# Side-chain preferences of a minibinder against a metallo-beta-lactamase domain-containing protein

The target was a metallo-beta-lactamase domain-containing protein from the Terrabacteria group.

Target sequence: MYLTKHAHACVTFTDDDRTLLVDPGTFTPNAAELIAAADAVLVTHGHFDHFDGAALKAELDRRPDLPVYGPASVLAELGERGSRLVAVKNGDRVQAAGFDVAVHGEQHALIHVDIPLVDNVGYLVEGRVFHPGDSYAAPPAAVETLLLPTSGPWTKLGEAADFVRAVHPQRAIQIHELMLSDLGQNSYRMLLGENGLTGLALENLAWGDATDV

Starting binder sequence: SMLPELLLMLWKITEVVEFFNDAAQTDDTSLDKDYIKILEPAMRFLEKVIADLEEIVANGTAEEVARAKNLIEDAKEAQVLTKKTKRMLESR

The predicted pose of the binder on its target:
């Protein structure tokens, strides 16, 4: 199975001719192209940097049977578009584009008490790769590859380190990078790296680069 | 109140536009087309944020109105930066 890193929180999984897309948000410049090529879409939560509602609605007008998975609150924003909208929650297991997907988590990480929490789920794809959305909540399952969010107002470096330690993966790949400068991303690669706080390299894939997972 | 959610949206847009503005001042042009593709929707999101804030100005409490007016000014500044950054990327 191949994982392709796109901008920010957006990734694709490919196996044979199947493509599973996760979090095509507005900070992903090719989101519309990725949605058009996807066999199914997973959305972790409804923030616009993870969920480009306009792009997804446009594709559902062209392909109303495109399966879209996410919290019920996210799917409600699609309105009456689409015939294969699948609400998911913590503890669910589904097949999306022929991939086995386990759903873990309930809420977005706290930003501040004055900002309402939104629903957030993470996706464990093929029992191997975990995309947490915007959360540092460790799933109650083994994870081989962790997609680690590194930027945003809810992130703290020490909590990211503790999340990697709690998950205990074989690999960690940076996602959600766009609120860090190149200097900041390089500093995080050191501090959250093999000789840093986790003992595990933090891999920074360029946008469009694939890796075998 | 929708004010904290609008603040979060504005903050996210502003951070990303500032990142692209910094990138536009470097010699690396390899991602310019990608950055331009993000900046165009960013303008539409800022217009939506301003419209929602103006609704609060029209219908909110005195405290909400004062806060919304300040956020409108911040959103307009983000629009100026978005246009400037897009122009810089398109001109090189």
């Amino acid at each position: 199975m191949y994982l392709t890193k796109h901008a920010h929180a957006c990734v694709t999984f490919t196996d044979d001719d199947r493509t599973l897309l996760v979090d095509p948000g507005t900070f992903t410049p090719n989101a519309a192209e990725l949605i058009a090529a996807a066999d199914a879409v997973l959305v972790t939560h409804g923030h616009f940097d993870h969920f480009d509602g306009a792009a997804l609605k446009a594709e559902l007008d062209r392909r109303p049977d495109l399966p879209v998975y996410g919290p019920a609150s996210v799917l409600a924003e699609l309105g009456e578009r689409g015939s294969r909208l699948v609400a998911v929650k913590n503890g669910d297991r589904v097949q999306a584009a022929g991939f086995d997907v386990a759903v873990h988590g309930e809420q977005h990480a706290l930003i501040h008490v004055d900002i309402p929490l939104v629903d957030n789920v993470g996706y464990l794809v093929e029992g191997r790769v975990f995309h947490p959305g915007d959360s540092y909540a460790a799933p109650p399952a083994a994870v081989e590859t962790l997609l680690l969010p590194t930027s945003g107002p809810w992130t703290k470096l020490g909590e990211a380190a503790d999340f990697v330690r709690a998950v205990h993966p074989q690999r960690a790949i940076q996602i959600h990078e766009l609120m860090l400068s190149d200097l900041g991303q390089n500093s995080y690669r050191m501090l959250l790296g093999e000789n840093g706080l986790t003992g595990l390299a933090l891999e920074n894939l360029a946008w469009g680069d694939a890796t075998d997972v | 109140s929708m004010l904290p959610e609008l603040l979060l949206m504005l903050w996210k847009i502003t951070e990303v536009v500032e990142f692209f503005n910094d990138a536009a001042q470097t010699d690396d042009t390899s991602l310019d087309k990608d950055y331009i593709k993000i900046l165009e929707p960013a303008m539409r999101f800022l217009e939506k944020v301003i419209a929602d804030l103006e609704e609060i100005v029209a219908n909110g409490t005195a405290e909400e109105v004062a806060r919304a007016k300040n956020l409108i000014e911040d959103a307009k500044e983000a629009q100026v930066l978005t246009k400037k950054t897009k122009r810089m990327l398109e001109s090189r």

All structures and outcomes described here were computed predictions, and none was tested by experiment.

## The Phe27 loop and the Pro153 patch

The first design introduced I38Y into helix 2 of the binder and, per the model, probably lowered affinity sharply. Ile38 had rested against Phe27 and Pro29 in a target loop, whereas the tyrosine variant could not be placed reliably on the target. A long, rigid phenol may have fitted poorly where a branched aliphatic group had sat. The starting design remained the current lead.

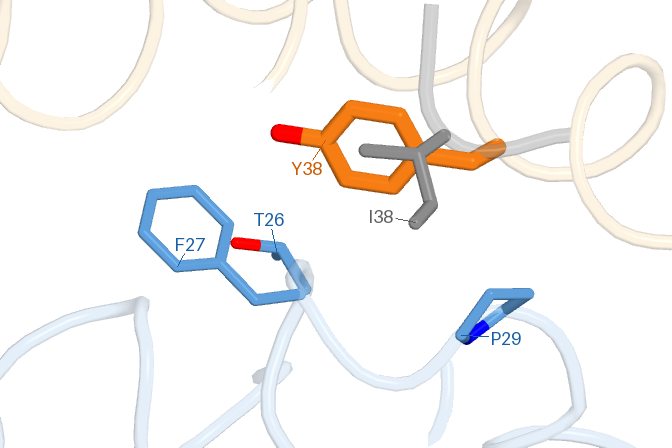
The binder mutation I38Y beside target Thr26, Phe27 and Pro29, with the old side chain in gray, the new one in orange and target residues in blue. In every panel, a dashed line is a polar contact in that particular model; a bond that most other predictions lack is treated as absent in the text.

With W11H, in helix 1, the predicted association seemed to hold. The binder's Trp11 had covered target Gly152, Pro153 and Met179, while the smaller histidine reached only Pro153. A ring against that proline, a common pairing at protein interfaces, was apparently sufficient. The mutation offered no advantage and was not retained.

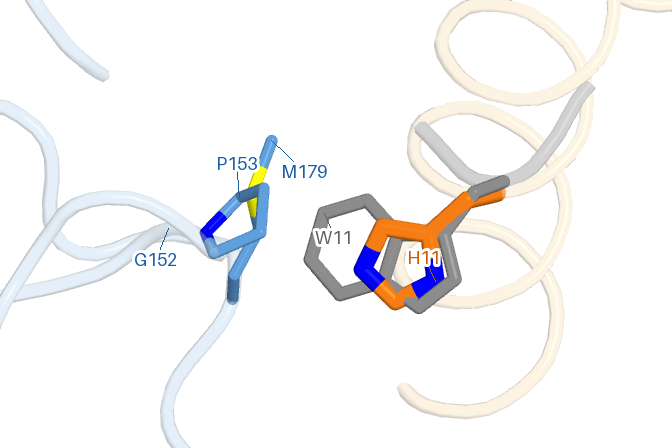
W11H on the binder, shown with target Gly152, Pro153 and Met179.

With P41A, the modelled binder may well have bound more avidly. Pro41, within helix 2, had made no persistent contact with the target, and alanine only grazed target Thr26, although binder Phe20 now met target Trp207. Because proline lacks the amide hydrogen needed for helical hydrogen bonding, the benefit plausibly came from a more regular helix. This design became the current lead.

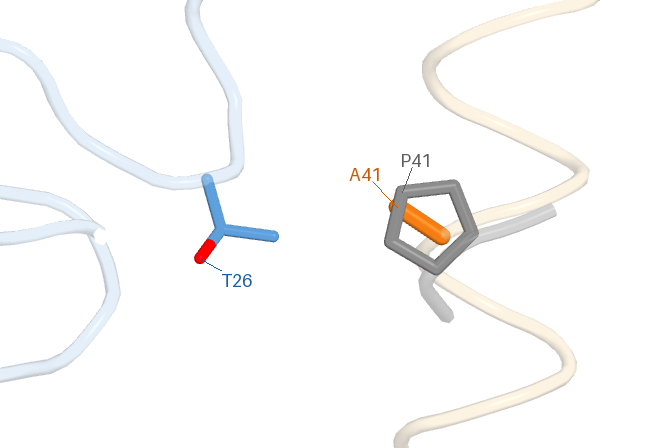
P41A on the binder, shown with target Thr26.

F45Y likely left predicted complex formation unaffected. At this position, further along helix 2, both phenylalanine and tyrosine lay against target Thr26 and Phe48. The added hydroxyl formed no evident hydrogen bond, which suggested that the packing depended on the nonpolar part of the side chain. The current lead kept Phe45.

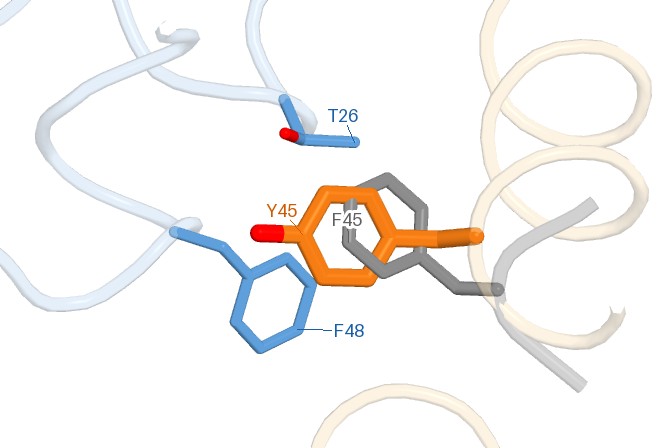
F45Y on the binder, with target Thr26 and Phe48.

## The target-facing side of helix 1

According to the model, V16W probably lowered affinity, and it was discarded. Tryptophan touched the same target residues as valine, Phe27 and Leu178, but contacts disappeared elsewhere: binder Glu15, Phe20 and Ile38 parted from target Met179, Trp207 and Phe27, respectively. This pattern suggested that the bulky indole acted as a wedge, holding neighbouring parts of both helices away from the surface.

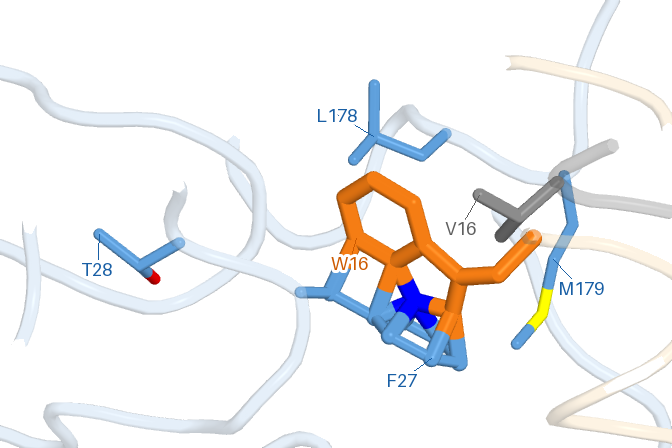
V16W on the binder, among target Phe27, Thr28, Leu178 and Met179.

With V16I, the computed association appeared little changed. Isoleucine preserved the packing against target Phe27 and Leu178, and only the contact between binder Phe20 and target Trp207 was lost. The site seemed to have room for one more carbon on a branched aliphatic side chain without rewarding it, and Val16 stayed.

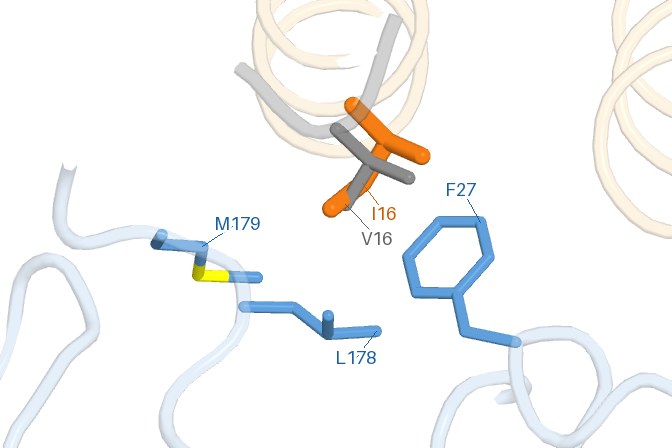
V16I on the binder, with target Phe27, Leu178 and Met179.

With L8R, the binder was predicted to bind far less avidly. In the current lead, Leu8 lay against target Ile111 and Ile115, a purely aliphatic pair of side chains. The arginine variant gave no dependable structure of the complex, so its contacts were unknown, but the cost of burying a charge against this patch was a reasonable explanation. Leucine was kept.

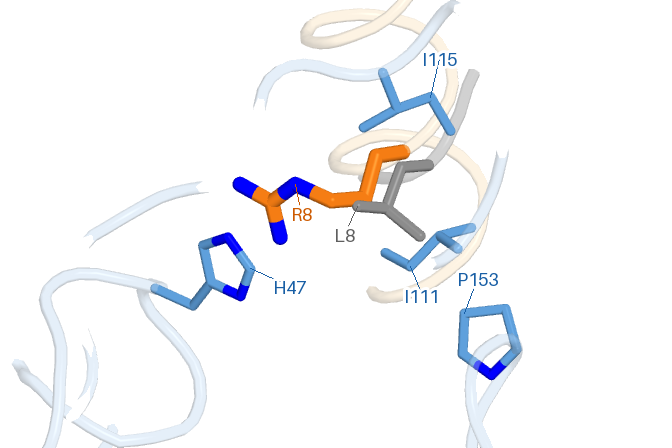
L8R on the binder, near target His47, Ile111, Ile115 and Pro153.

The double mutation K12L/I38P likely disfavored complex formation in the model and was not carried forward. Binder Lys12 had packed against target Phe27, Phe48, Asp49 and Met179, with a hydrogen bond to His47 and a salt bridge to Asp49. Leucine made neither polar interaction and merely brushed Phe27, Asp49 and Met179. In helix 2, Pro38 retained target Pro29 but lost Phe27, and binder Phe20 also left target Trp207. Thinner packing or a proline-distorted helix could have been responsible, but the effects of the two mutations could not be separated.

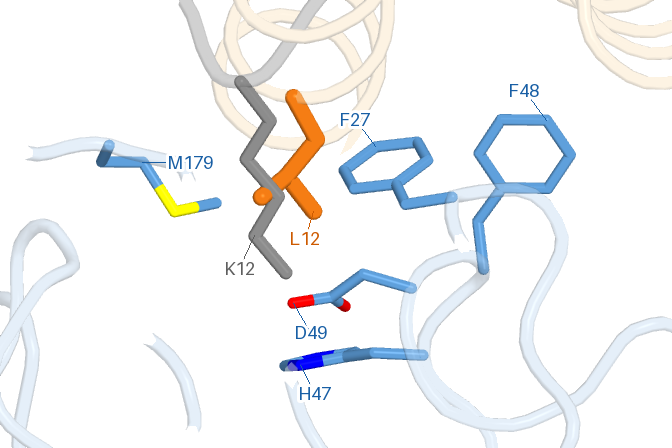
The binder's K12L mutation, with target Phe27, His47, Phe48, Asp49 and Met179.

## The Met179 loop and the Phe48 surface

Per the model, F19V probably boosted affinity by a large margin. Phe19, in helix 1, had leaned on target Leu178, whereas valine settled against Met179 and Leu180. Binder Val16, Phe20 and Asp34 gained contacts with target Met179, Leu178 and Trp207, respectively, while binder Pro4 lost target Asp114 and Phe20 gave up Trp207. The smaller side chain may have let the helix seat more closely along this loop. The design, now carrying P41A/F19V, became the current lead.

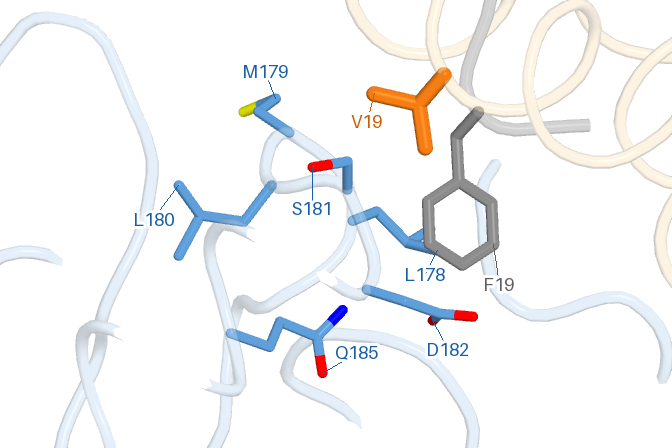
F19V on the binder, alongside target residues Leu178 to Asp182 and Gln185.

With I13R, the predicted association seemed to deteriorate severely. Ile13 of helix 1 had packed against target Phe48, a ring also contacted by binder Met9 and Phe45. No trustworthy binding geometry emerged for the variant, so it could only be inferred that a long, charged side chain disrupted this hydrophobic cluster. The mutation was dropped.

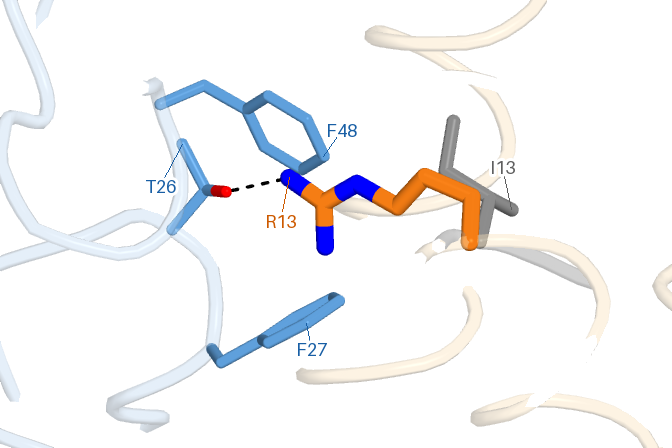
I13R on the binder, with target Thr26, Phe27 and Phe48.

With V19W, the modelled binder may well have bound much less avidly. Tryptophan exchanged valine's contacts with target Met179 and Leu180 for Leu178 and Ser181, and binder Val16 lost its hold on Met179. The arrangement recalled that of the original phenylalanine, supporting the view that a large ring here kept helix 1 from seating properly. Val19 was retained.

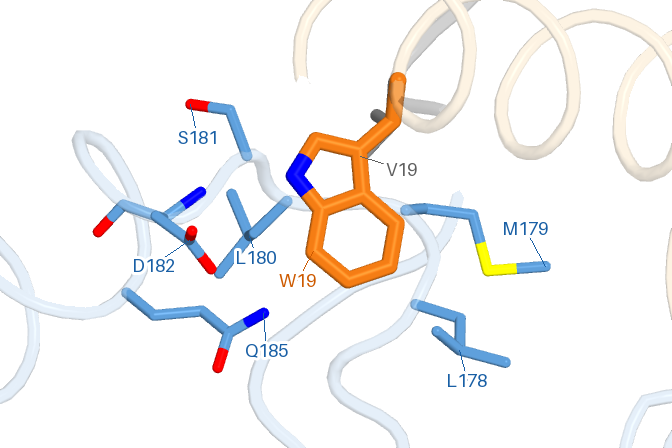
V19W on the binder, beside target residues Leu178 to Asp182 and Gln185.

W11Y likely made little difference to computed complex formation and was not adopted. Like histidine before it, tyrosine kept target Pro153 while giving up Gly152 and Met179, and binder Val16 also lost Met179. The agreement between the two smaller rings suggested that the wider reach of tryptophan was dispensable.

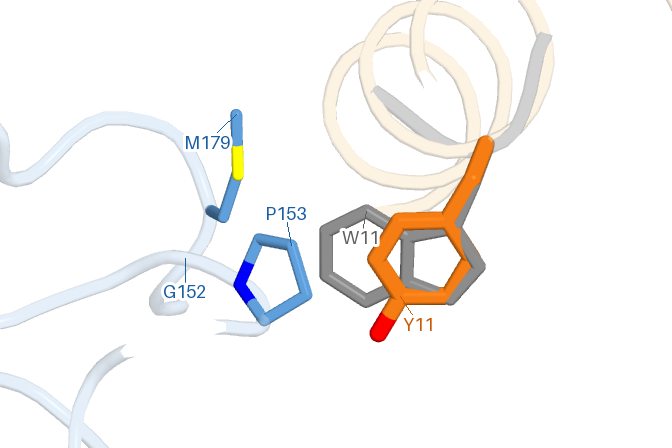
W11Y on the binder, with target Gly152, Pro153 and Met179.

In the model, V19A/F45L probably did not alter affinity. Alanine only skimmed target Leu178, Leu180 and Ser181, where valine had packed against Met179 and Leu180. Leu45 reached both target Thr26 and Phe48, whereas Phe45 in the current lead touched only Phe48. Both mutations may have been neutral, or a loss at one site may have offset a gain at the other. The current lead was unchanged.

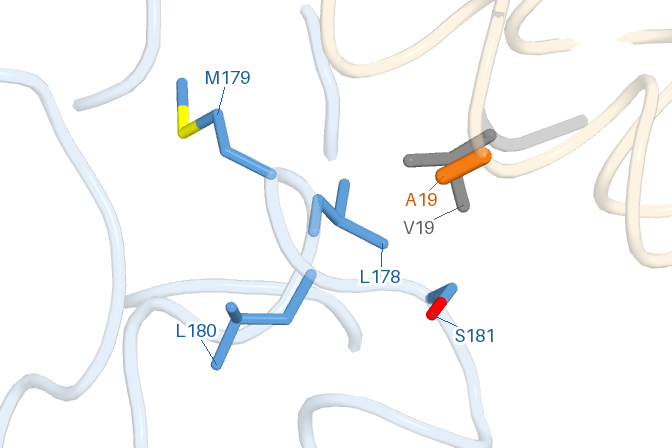
The binder's V19A mutation, with target Leu178, Met179, Leu180 and Ser181.

## Trp207, Asp49 and the surrounding loops

With D34M, the modelled association seemed to weaken. Methionine at this helix 2 position contacted target Pro29 and Trp207, just as aspartate had, but Leu31 in the binder's connecting loop lost Trp207. The longer side chain may have displaced its neighbour, so that added hydrophobicity brought no benefit even beside two nonpolar residues. Asp34 was kept.

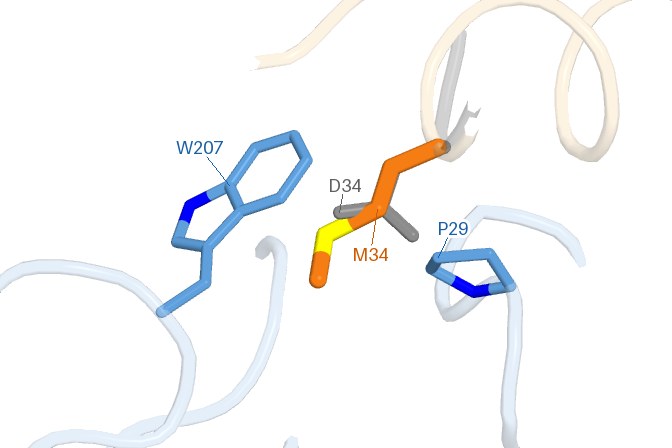
D34M on the binder, with target Pro29 and Trp207.

With K12M, the binder was expected to bind about as well as before. Methionine continued to pack against target Phe48 and Met179 but lost the contacts with Phe27 and Asp49, including the salt bridge, as well as the hydrogen bond to His47. Those polar interactions apparently gave little net benefit, perhaps because they only repaid the cost of removing water from the lysine's charge. Lys12 remained in the current lead.

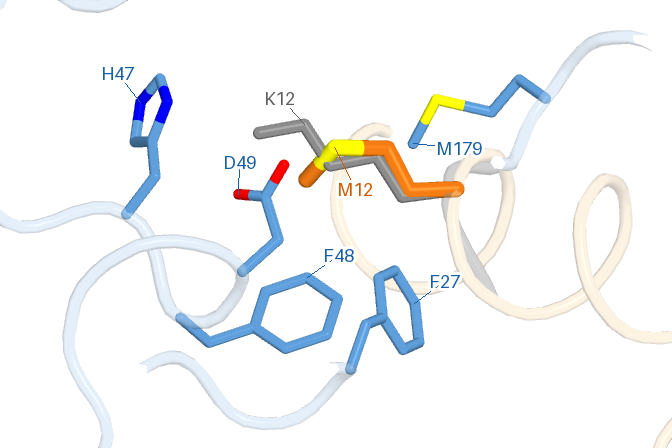
K12M on the binder, among target Phe27, His47, Phe48, Asp49 and Met179.

F20L/F45L likely favored complex formation in the prediction, and this design became the current lead. Phe20 of helix 1 had touched target Leu178, whereas Leu20 had no lasting partner on the target. Leu45 added target Thr26 to the existing Phe48 contact, and binder Val19 extended to target Ser181. Relief of crowding near the Met179 loop and a closer fit at position 45 were both plausible. Neither mutation was examined alone, and F45L had brought no net gain alongside V19A, so the credit belonged to the pair.

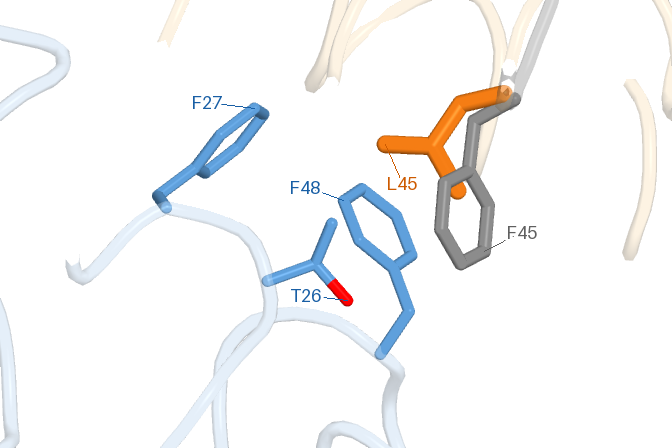
The binder's F45L mutation, with target Thr26, Phe27 and Phe48.

Per the model, V19H/I38W probably lowered affinity greatly, and it was rejected. His19 formed hydrogen bonds to target Asp182 and the backbone of Leu178 and Leu180, keeping valine's packing against Leu180 and Ser181 but losing Met179. Trp38 hydrogen-bonded to the backbone of target Phe27 and still lay against Phe27 and Pro29, but no longer reached Trp207. Binder Lys12 and Ile13 gained target Phe27, while binder Val16, Leu31 and Asp34 lost target Met179, Trp207 and Pro29, respectively. The new hydrogen bonds apparently could not compensate for the disturbed packing. Either mutation could have been at fault, since rings had already fared poorly at both positions.

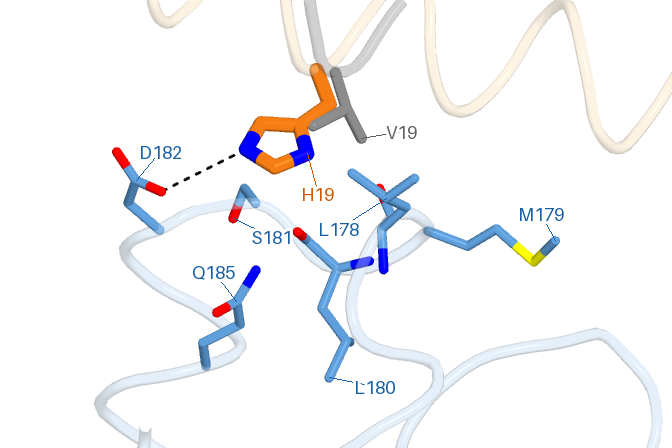
The binder's V19H mutation, beside target residues Leu178 to Asp182 and Gln185.

## The interface as a whole

The best design overall carried F19V/F20L/P41A/F45L. It was predicted to bind far better than the starting design, and its interface was modelled with confidence.

Final binder sequence: SMLPELLLMLWKITEVVEVLNDAAQTDDTSLDKDYIKILEAAMRLLEKVIADLEEIVANGTAEEVARAKNLIEDAKEAQVLTKKTKRMLESR

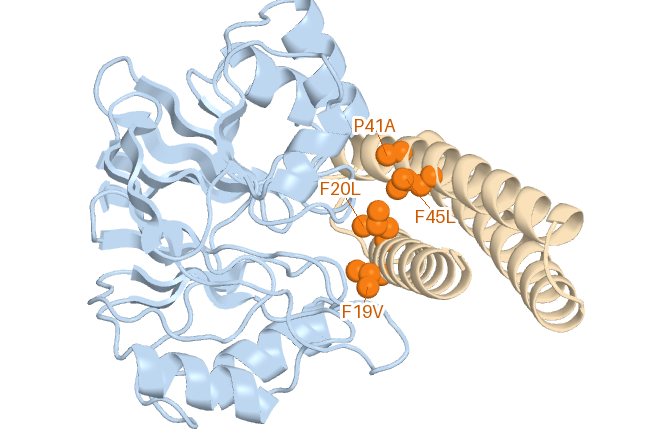
The whole final complex, with the target in pale blue, the binder in pale orange and the side chains that differ from the start as orange spheres.

The predictions favored a binder that presented mostly aliphatic side chains of modest size to the target's loops. On helix 1, these were Leu8 against target Ile111, Met9 and Ile13 against Phe48, valine or isoleucine at position 16 against Phe27 and Leu178, and a small residue at position 19, with valine best supported, against Met179 to Ser181. On helix 2, they favored Ile38 against target Phe27, Pro29 and Trp207, and alanine over proline at position 41. Aspartate was preferred to methionine at binder position 34, where it shared target Trp207 with binder Leu31 and Tyr35, and leucines at positions 20 and 45 were favored as a pair.

Other binder positions were more permissive: position 11 accepted each ring tried against target Pro153, and position 12 accepted a long, unbranched side chain with or without a salt bridge to target Asp49. The predictions argued against arginine at positions 8 and 13, against bulky aromatic residues at positions 16, 19 and 38, and against gaining hydrogen bonds at the expense of close nonpolar packing.